# Side-chain changes in a minibinder against the NrdR ATP-cone domain

The target was the ATP-cone domain of the transcriptional repressor NrdR from Streptomyces coelicolor: LMVVKRSGVTEPFSRTKVINGVRKACQGRPVTEDALAQLGQRVEEAVRATGSAELTTHDVGLAILGPLQELDLVAYLRFASVYRAFDSLED

The starting design was an 86-residue helical minibinder: SFDKIIKYLRYLKKNMDKYSKEKAYKIAANVYTIINARRLFKKGDEERKKEISEMKKRFRKMSIKELYKLAKKLLKKLIKLLKKLQ

In silico complex, binder last:
Amino acid sequence: LMVVKRSGVTEPFSRTKVINGVRKACQGRPVTEDALAQLGQRVEEAVRATGSAELTTHDVGLAILGPLQELDLVAYLRFASVYRAFDSLED
Amino acid sequence: SFDKIIKYLRYLKKNMDKYSKEKAYKIAANVYTIINARRLFKKGDEERKKEISEMKKRFRKMSIKELYKLAKKLLKKLIKLLKKLQ
């Protein structure tokens, strides 16, 4: 499974990158590493279930939003504000 | 969509003067980090933690009246941001 960045560069899907991005959004929130790991697994299962060989970073971001909203509203809003305003930013 | 969240944020803003100092502080701190998420996400981990710690110290020194005013201002900004992003 490959992820196509806005630059056109492709890279393999990374559960670790998903977890790291979400962890940043969860700074200072009552969210455990176990919850982050479960979210990462859930996102990976969702993106692989599409059956696609390639996804955009936008597709991955969409797959994160639902699980993150269930996990922590503040972290969700932090992530969504960055994701929707700057969907081409990958930091 | 953000419609339900915006309704909730408007409720918080309307009722701010009924909340304890601790609740007003938590609302202000949380909303600050949402509004500034893009800038905070670009920082290194240590720099981000330092800014959040300094913001929390600053908000902790405010009177309850100052906190109410700040929290309402930040909620207004967040509501505008979410409407723009819809």
């Amino acid at each position: 499974l490959m992820v196509v960045k806005r630059s056109g560069v492709t890279e393999p899907f990374s559960r670790t990158k998903v977890i790291n991005g979400v962890r940043k959004a969860c700074q200072g929130r009552p969210v455990t590493e176990d919850a982050l790991a479960q979210l990462g697994q859930r996102v990976e299962e969702a993106v692989r279930a599409t059956g696609s060989a390639e996804l955009t970073t936008h597709d991955v971001g969409l797959a994160i939003l639902g699980p993150l909203q269930e996990l922590d509203l503040v972290a969700y809003l932090r992530f969504a504000s960055v994701y929707r305003a700057f969907d081409s930013l990958e930091d | 969509s953000f419609d339900k969240i915006i309704k909730y944020l408007r409720y918080l803003k309307k009722n701010m003067d009924k909340y304890s100092k601790e609740k007003a502080y938590k609302i202000a701190a949380n909303v600050y980090t949402i509004i500034n998420a893009r800038r905070l996400f670009k920082k290194g981990d240590e720099e981000r933690k330092k800014e959040i710690s300094e913001m929390k110290k600053r908000f902790r020194k405010m009177s309850i009246k100052e906190l109410y005013k700040l929290a309402k201002k930040l909620l207004k900004k967040l509501i505008k941001l979410l409407k723009k992003l819809q």

The site centred on a helical stretch of the target, where hydrophobic Leu73, Val74, Leu77, Ala80 and Val82 lay among Arg78, Ser81 and Arg84. Target Lys24, Gln27 and Arg29 formed a polar, positively charged flank. The binder's second helix supplied most of the contacting residues, with help from the other three helices and the N-terminal loop. All structures here were computed, and every statement about binding rests on an assessment of those models, with nothing measured.

## Helices 1 and 2 at target Arg29 and Leu73

The first design changed binder asparagine 30 to aspartate and was predicted to bind far better. On helix 2, Asn30 had hydrogen-bonded to target Arg29 and rested against Val74. The similarly sized aspartate kept the Val74 contact and formed a salt bridge with Arg29, so charge pairing probably drove the gain. Binder Tyr8 and Leu82 also settled against target Leu73 and Leu77, respectively. Asp30 was carried forward.

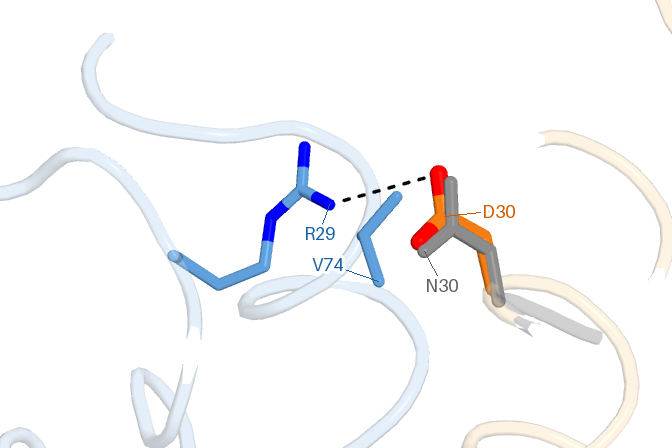
Binder asparagine 30 (old side chain, gray) to aspartate (new, orange), with target Arg29 and Val74 in blue. In every panel, a dashed line is a polar contact in that particular model; the text goes by what most predictions agree on, which may be fewer bonds.

Next came tyrosine 8 to lysine with serine 53 to alanine. Predicted binding was weaker, and both were discarded. The Tyr8 ring on helix 1 had covered target Leu73, which lysine only grazed, and binder Ile5 lost its hold on that leucine too. Position 53 had no stable target contact, so poorer hydrophobic packing seemed the likelier cause.

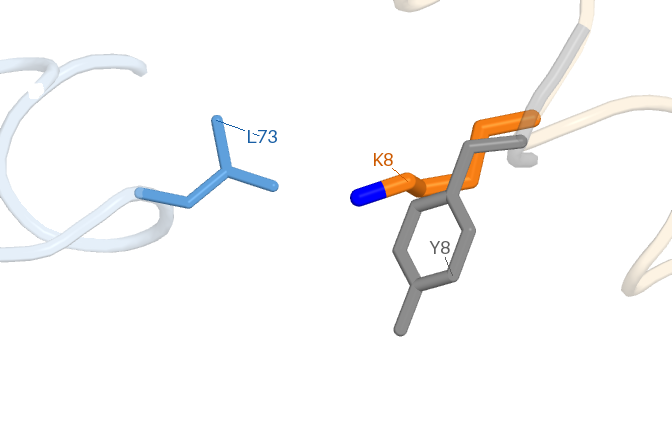
Binder tyrosine 8 to lysine, beside target Leu73.

## The binder's ends and the edges of the site

With alanine 29 to serine, isoleucine 64 to alanine and leucine 85 to methionine, the binder was predicted to bind better. On helix 4, Leu85 had leaned on target Ser81 and Arg84. The longer, more flexible methionine also reached Ala80, which binder Phe2 gave up. Only position 85 of the three touched the target steadily, but its effect was not isolated. All three were kept.

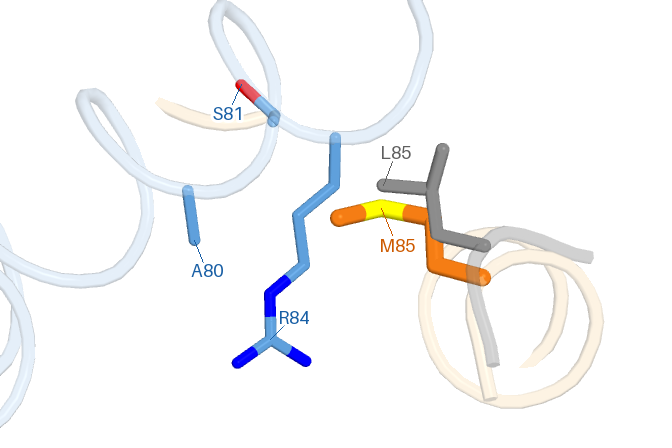
Binder leucine 85 to methionine, with target Ala80, Ser81 and Arg84.

Changing leucine 9 to tyrosine and glutamine 86 to asparagine was expected to enhance affinity slightly. Neither old residue had a lasting contact, whereas the larger Tyr9 reached from helix 1 to target Leu77 and Asn86 brushed Arg84. Hydrogen bonds appeared from binder Arg38 to target Ser81 and from the Met85 backbone to target Arg84, though some packing was lost elsewhere. This became the best design so far.

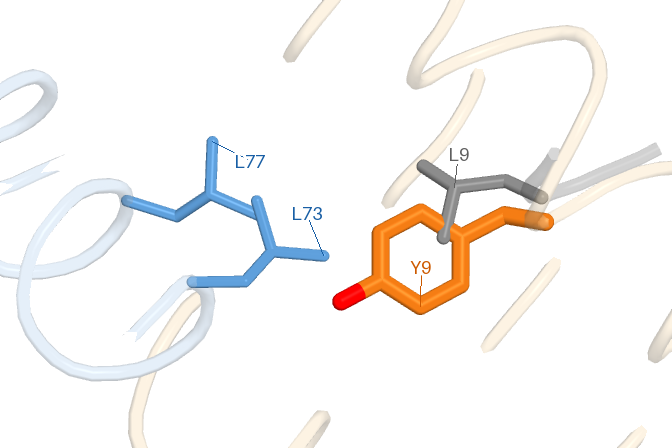
Binder leucine 9 to tyrosine, with target Leu73 and Leu77.

A design combining threonine 33 to serine, arginine 48 to threonine and asparagine 86 to glutamate was predicted to bind worse and was dropped. Ser33 preserved the hydrogen bond to target Arg78, and Glu86 lost only a glancing contact. The larger change was on helix 3: Arg48 had lain against target Lys24 and Gln27 and hydrogen-bonded to the latter, while threonine scarcely reached Gln27. That shortening may have mattered, although binder Arg38 also lost contacts.

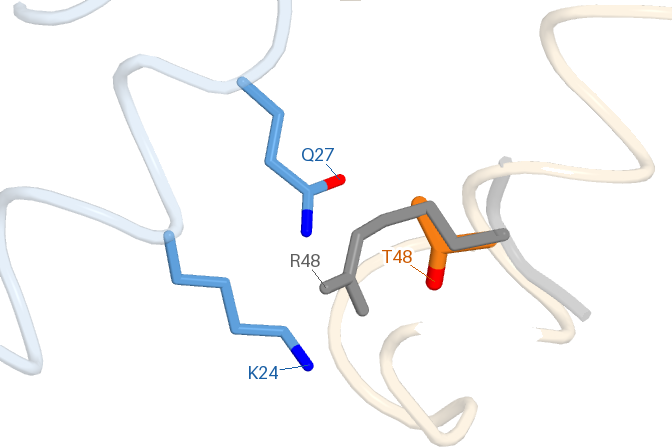
Binder arginine 48 to threonine, with target Lys24 and Gln27.

## Helices 2 and 3 around target Lys24, Gln27 and Ser81

Valine 31 to alanine, lysine 61 to alanine and alanine 64 back to isoleucine together left predicted binding about the same. None of these positions engaged the target before or after, and the replacements were not kept.

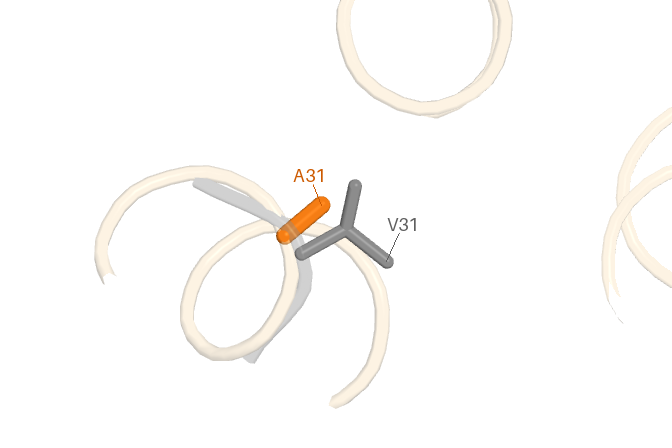
Binder valine 31 to alanine, with no target residue near enough to draw.

After lysine 26 to glutamine and lysine 49 to tyrosine, expected affinity was essentially unchanged, and neither was adopted. Position 26 still had no steady partner, and tyrosine skimmed target Gln27 much as lysine had. Binder Tyr8 lost target Leu73, and Arg38 lost its hydrogen bonds to target Ser81, so those contacts could lapse without an evident net cost.

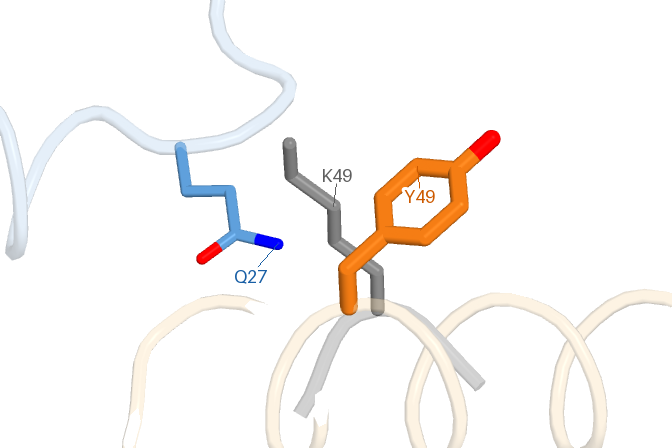
Binder lysine 49 to tyrosine, near target Gln27.

On its own, arginine 38 to glutamine was expected to reduce affinity slightly. From helix 2, glutamine still lay against target Val82 and Ala85, but it lacked arginine's hydrogen bonds to the side chain and backbone of Ser81. Arginine's reach may have helped modestly, though the previous design suggested those bonds were not the whole explanation. Arg38 stayed.

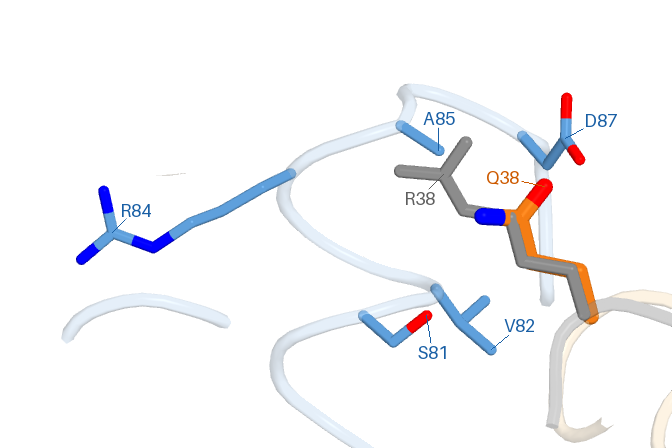
Binder arginine 38 to glutamine, with target Ser81, Val82, Arg84, Ala85 and Asp87.

Another single replacement, arginine 48 to glutamine, made little difference to predicted binding. Arginine had held a positive charge near target Lys24. Glutamine hydrogen-bonded to that lysine instead, and binder Asp45 gained a salt bridge to it, but the Gln27 contacts disappeared. Gains and losses plausibly cancelled, and Arg48 remained.

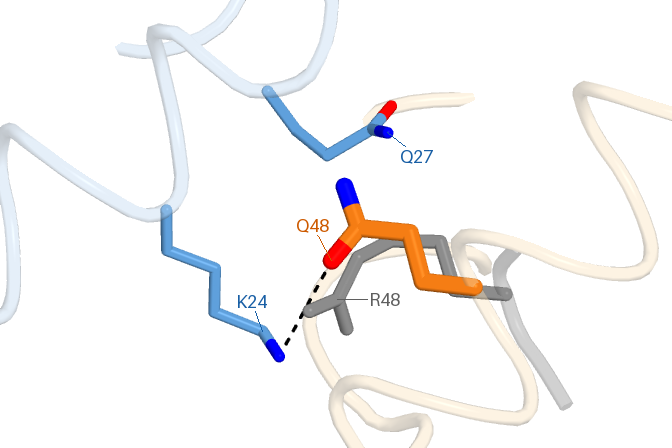
Binder arginine 48 to glutamine, with target Lys24 and Gln27.

The design with lysine 23 to glutamate and serine 29 back to alanine was predicted to bind about equally well and was set aside. Neither helix 2 position had a stable target contact in either form, so the added negative charge found no steady partner.

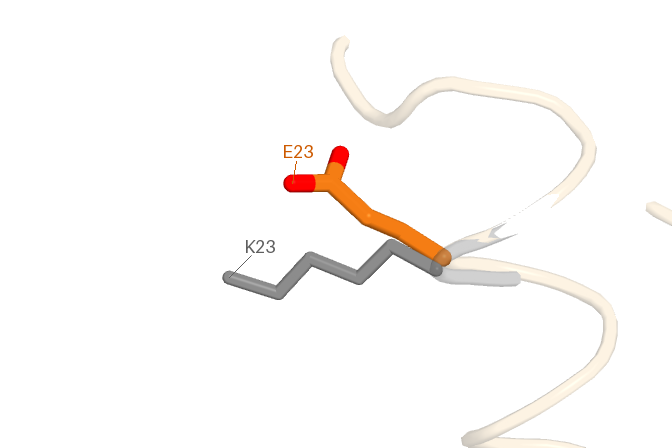
Binder lysine 23 to glutamate, with no target residue close enough to show.

Pairing valine 31 to alanine with lysine 56 to isoleucine made predicted binding weaker, and the pair was rejected. Neither position contacted the target steadily. Binder Tyr8 lost target Leu73 and Arg38 lost a bond to target Ser81, but similar losses had been tolerated before. The contacts did not explain this result.

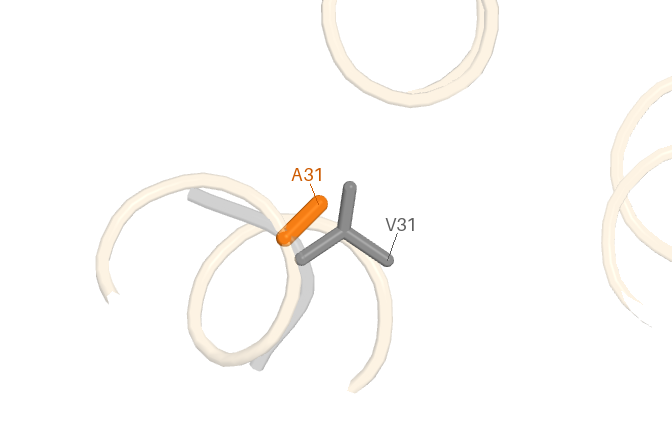
Binder valine 31 to alanine, without any target residue in drawing range.

Isoleucine 27 to leucine plus lysine 49 to serine left expected affinity roughly level. Position 27 stayed off the interface. Ser49 turned a faint contact with target Gln27 into a hydrogen bond, perhaps offset by binder Arg38 loosening from target Ser81 and Val82. The best design so far stood.

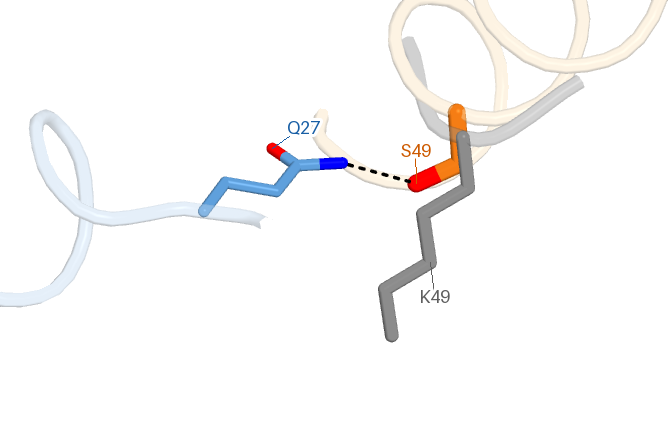
Binder lysine 49 to serine, beside target Gln27.

## The target surface from Val74 to Arg84

With isoleucine 34 to glutamate and arginine 48 to glutamine, the binder was predicted to bind far worse, and the design was abandoned. The model could no longer place it reliably, so its new contacts could not be interpreted. Because Gln48 alone had been neutral, Glu34 was the likely cause. Ile34 had sat on target Val74 and Leu77, where a carboxylate would have to shed water against nonpolar side chains.

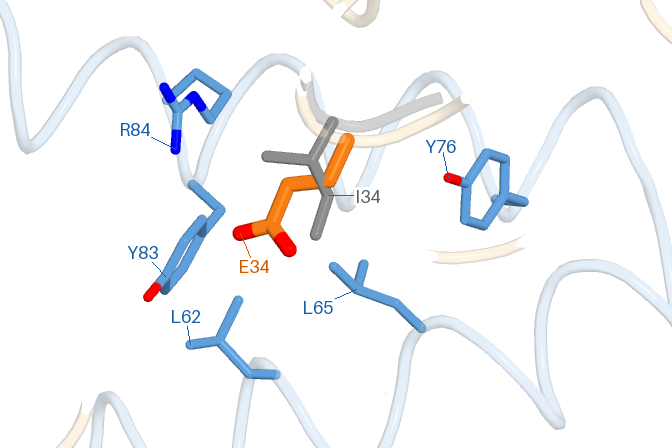
Binder isoleucine 34 to glutamate, with the old binder overlaid on the new pose and target Leu62, Leu65, Tyr76, Tyr83 and Arg84 drawn.

When arginine 48 to glutamine accompanied methionine 85 to tryptophan, predicted binding hardly moved. Gln48 again hydrogen-bonded to target Lys24. Tryptophan reproduced methionine's contacts with target Ala80, Ser81 and Arg84, suggesting room for a bulky ring but no evident reward. Neither was retained.

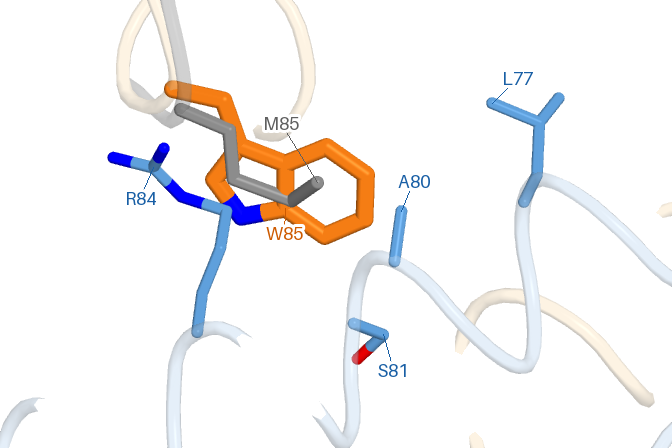
Binder methionine 85 to tryptophan, with target Leu77, Ala80, Ser81 and Arg84.

Phenylalanine 41 to tyrosine, arginine 48 to threonine and methionine 85 back to leucine were jointly expected to reduce affinity, and none was kept. On helix 2, Tyr41 still touched target Lys24 and Val82 and added Phe86, but lost Ala25 and the backbone hydrogen bond to Lys24. Thr48 only grazed target Lys24 and Gln27, and Leu85 fell short of Ala80. Any of these losses could have contributed.

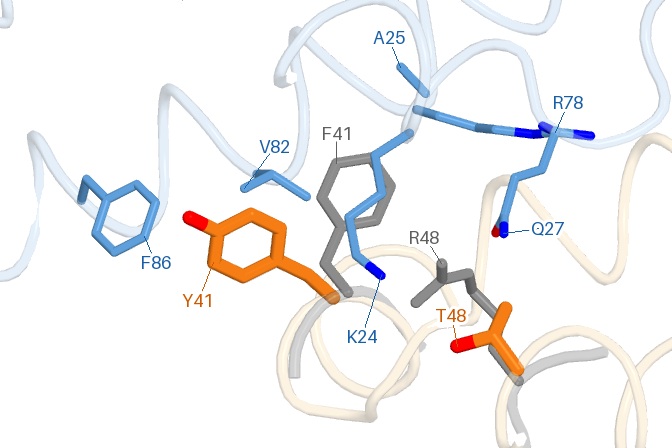
Binder phenylalanine 41 to tyrosine and arginine 48 to threonine, with target Lys24, Ala25, Gln27, Arg78, Val82 and Phe86.

For tyrosine 9 to threonine with alanine 37 to serine, predicted binding was weaker, so both were dropped. Thr9 no longer reached target Leu77, and binder Ile5 and Tyr8 came off target Leu73. Ser37 kept alanine's contact with target Arg78 and added hydrogen bonds to its backbone and to Ser81. Either those bonds failed to repay the lost helix 1 packing, or burying a hydroxyl carried its own cost.

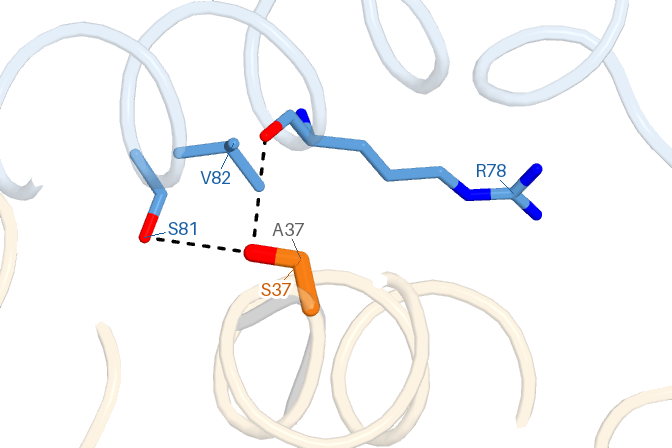
Binder alanine 37 to serine, with target Arg78, Ser81 and Val82.

## The interface as a whole

The best design overall was the fourth, predicted to bind far better than the start and modelled with a confident interface. It carried Tyr9, Ser29, Asp30, Ala64, Met85 and Asn86 as replacements: SFDKIIKYYRYLKKNMDKYSKEKAYKIASDVYTIINARRLFKKGDEERKKEISEMKKRFRKMSAKELYKLAKKLLKKLIKLLKKMN

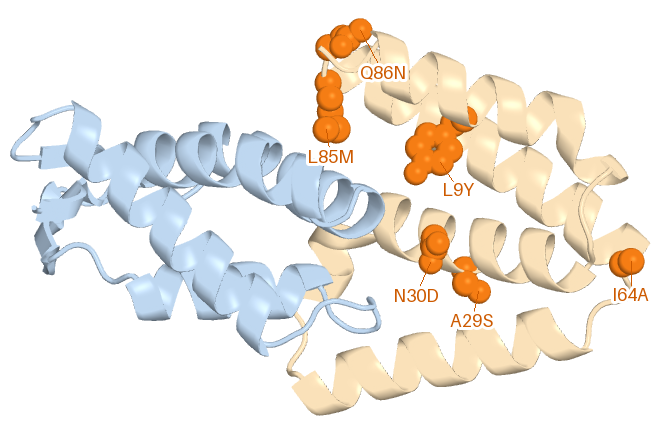
The final complex, with the target pale blue, the binder pale orange and side chains that differ from the start as orange spheres.

The predictions most clearly favored aspartate at binder position 30, facing target Arg29, and hydrophobic isoleucine at 34, over target Val74 and Leu77. They also favored designs in which binder Ile5 and the aromatic Tyr8 and Tyr9 covered target Leu73 and Leu77. Binder Phe2 on target Tyr76 and Leu77, Thr33 and Ala37 at target Arg78, and Phe41 on target Lys24, Ala25 and Val82 extended the interface, though none was tested alone.

Toward the edges, the models leaned toward long side chains: arginine slightly over glutamine at 38, arginine or glutamine at 48, and methionine or tryptophan at 85. They argued most strongly against a negative charge at 34. With less certainty, because these came in combinations, they disfavored lysine at 8 and short threonine at 9 or 48. Extra hydrogen bonds did not reliably improve predicted binding, and designs that changed only positions off the interface brought no gain.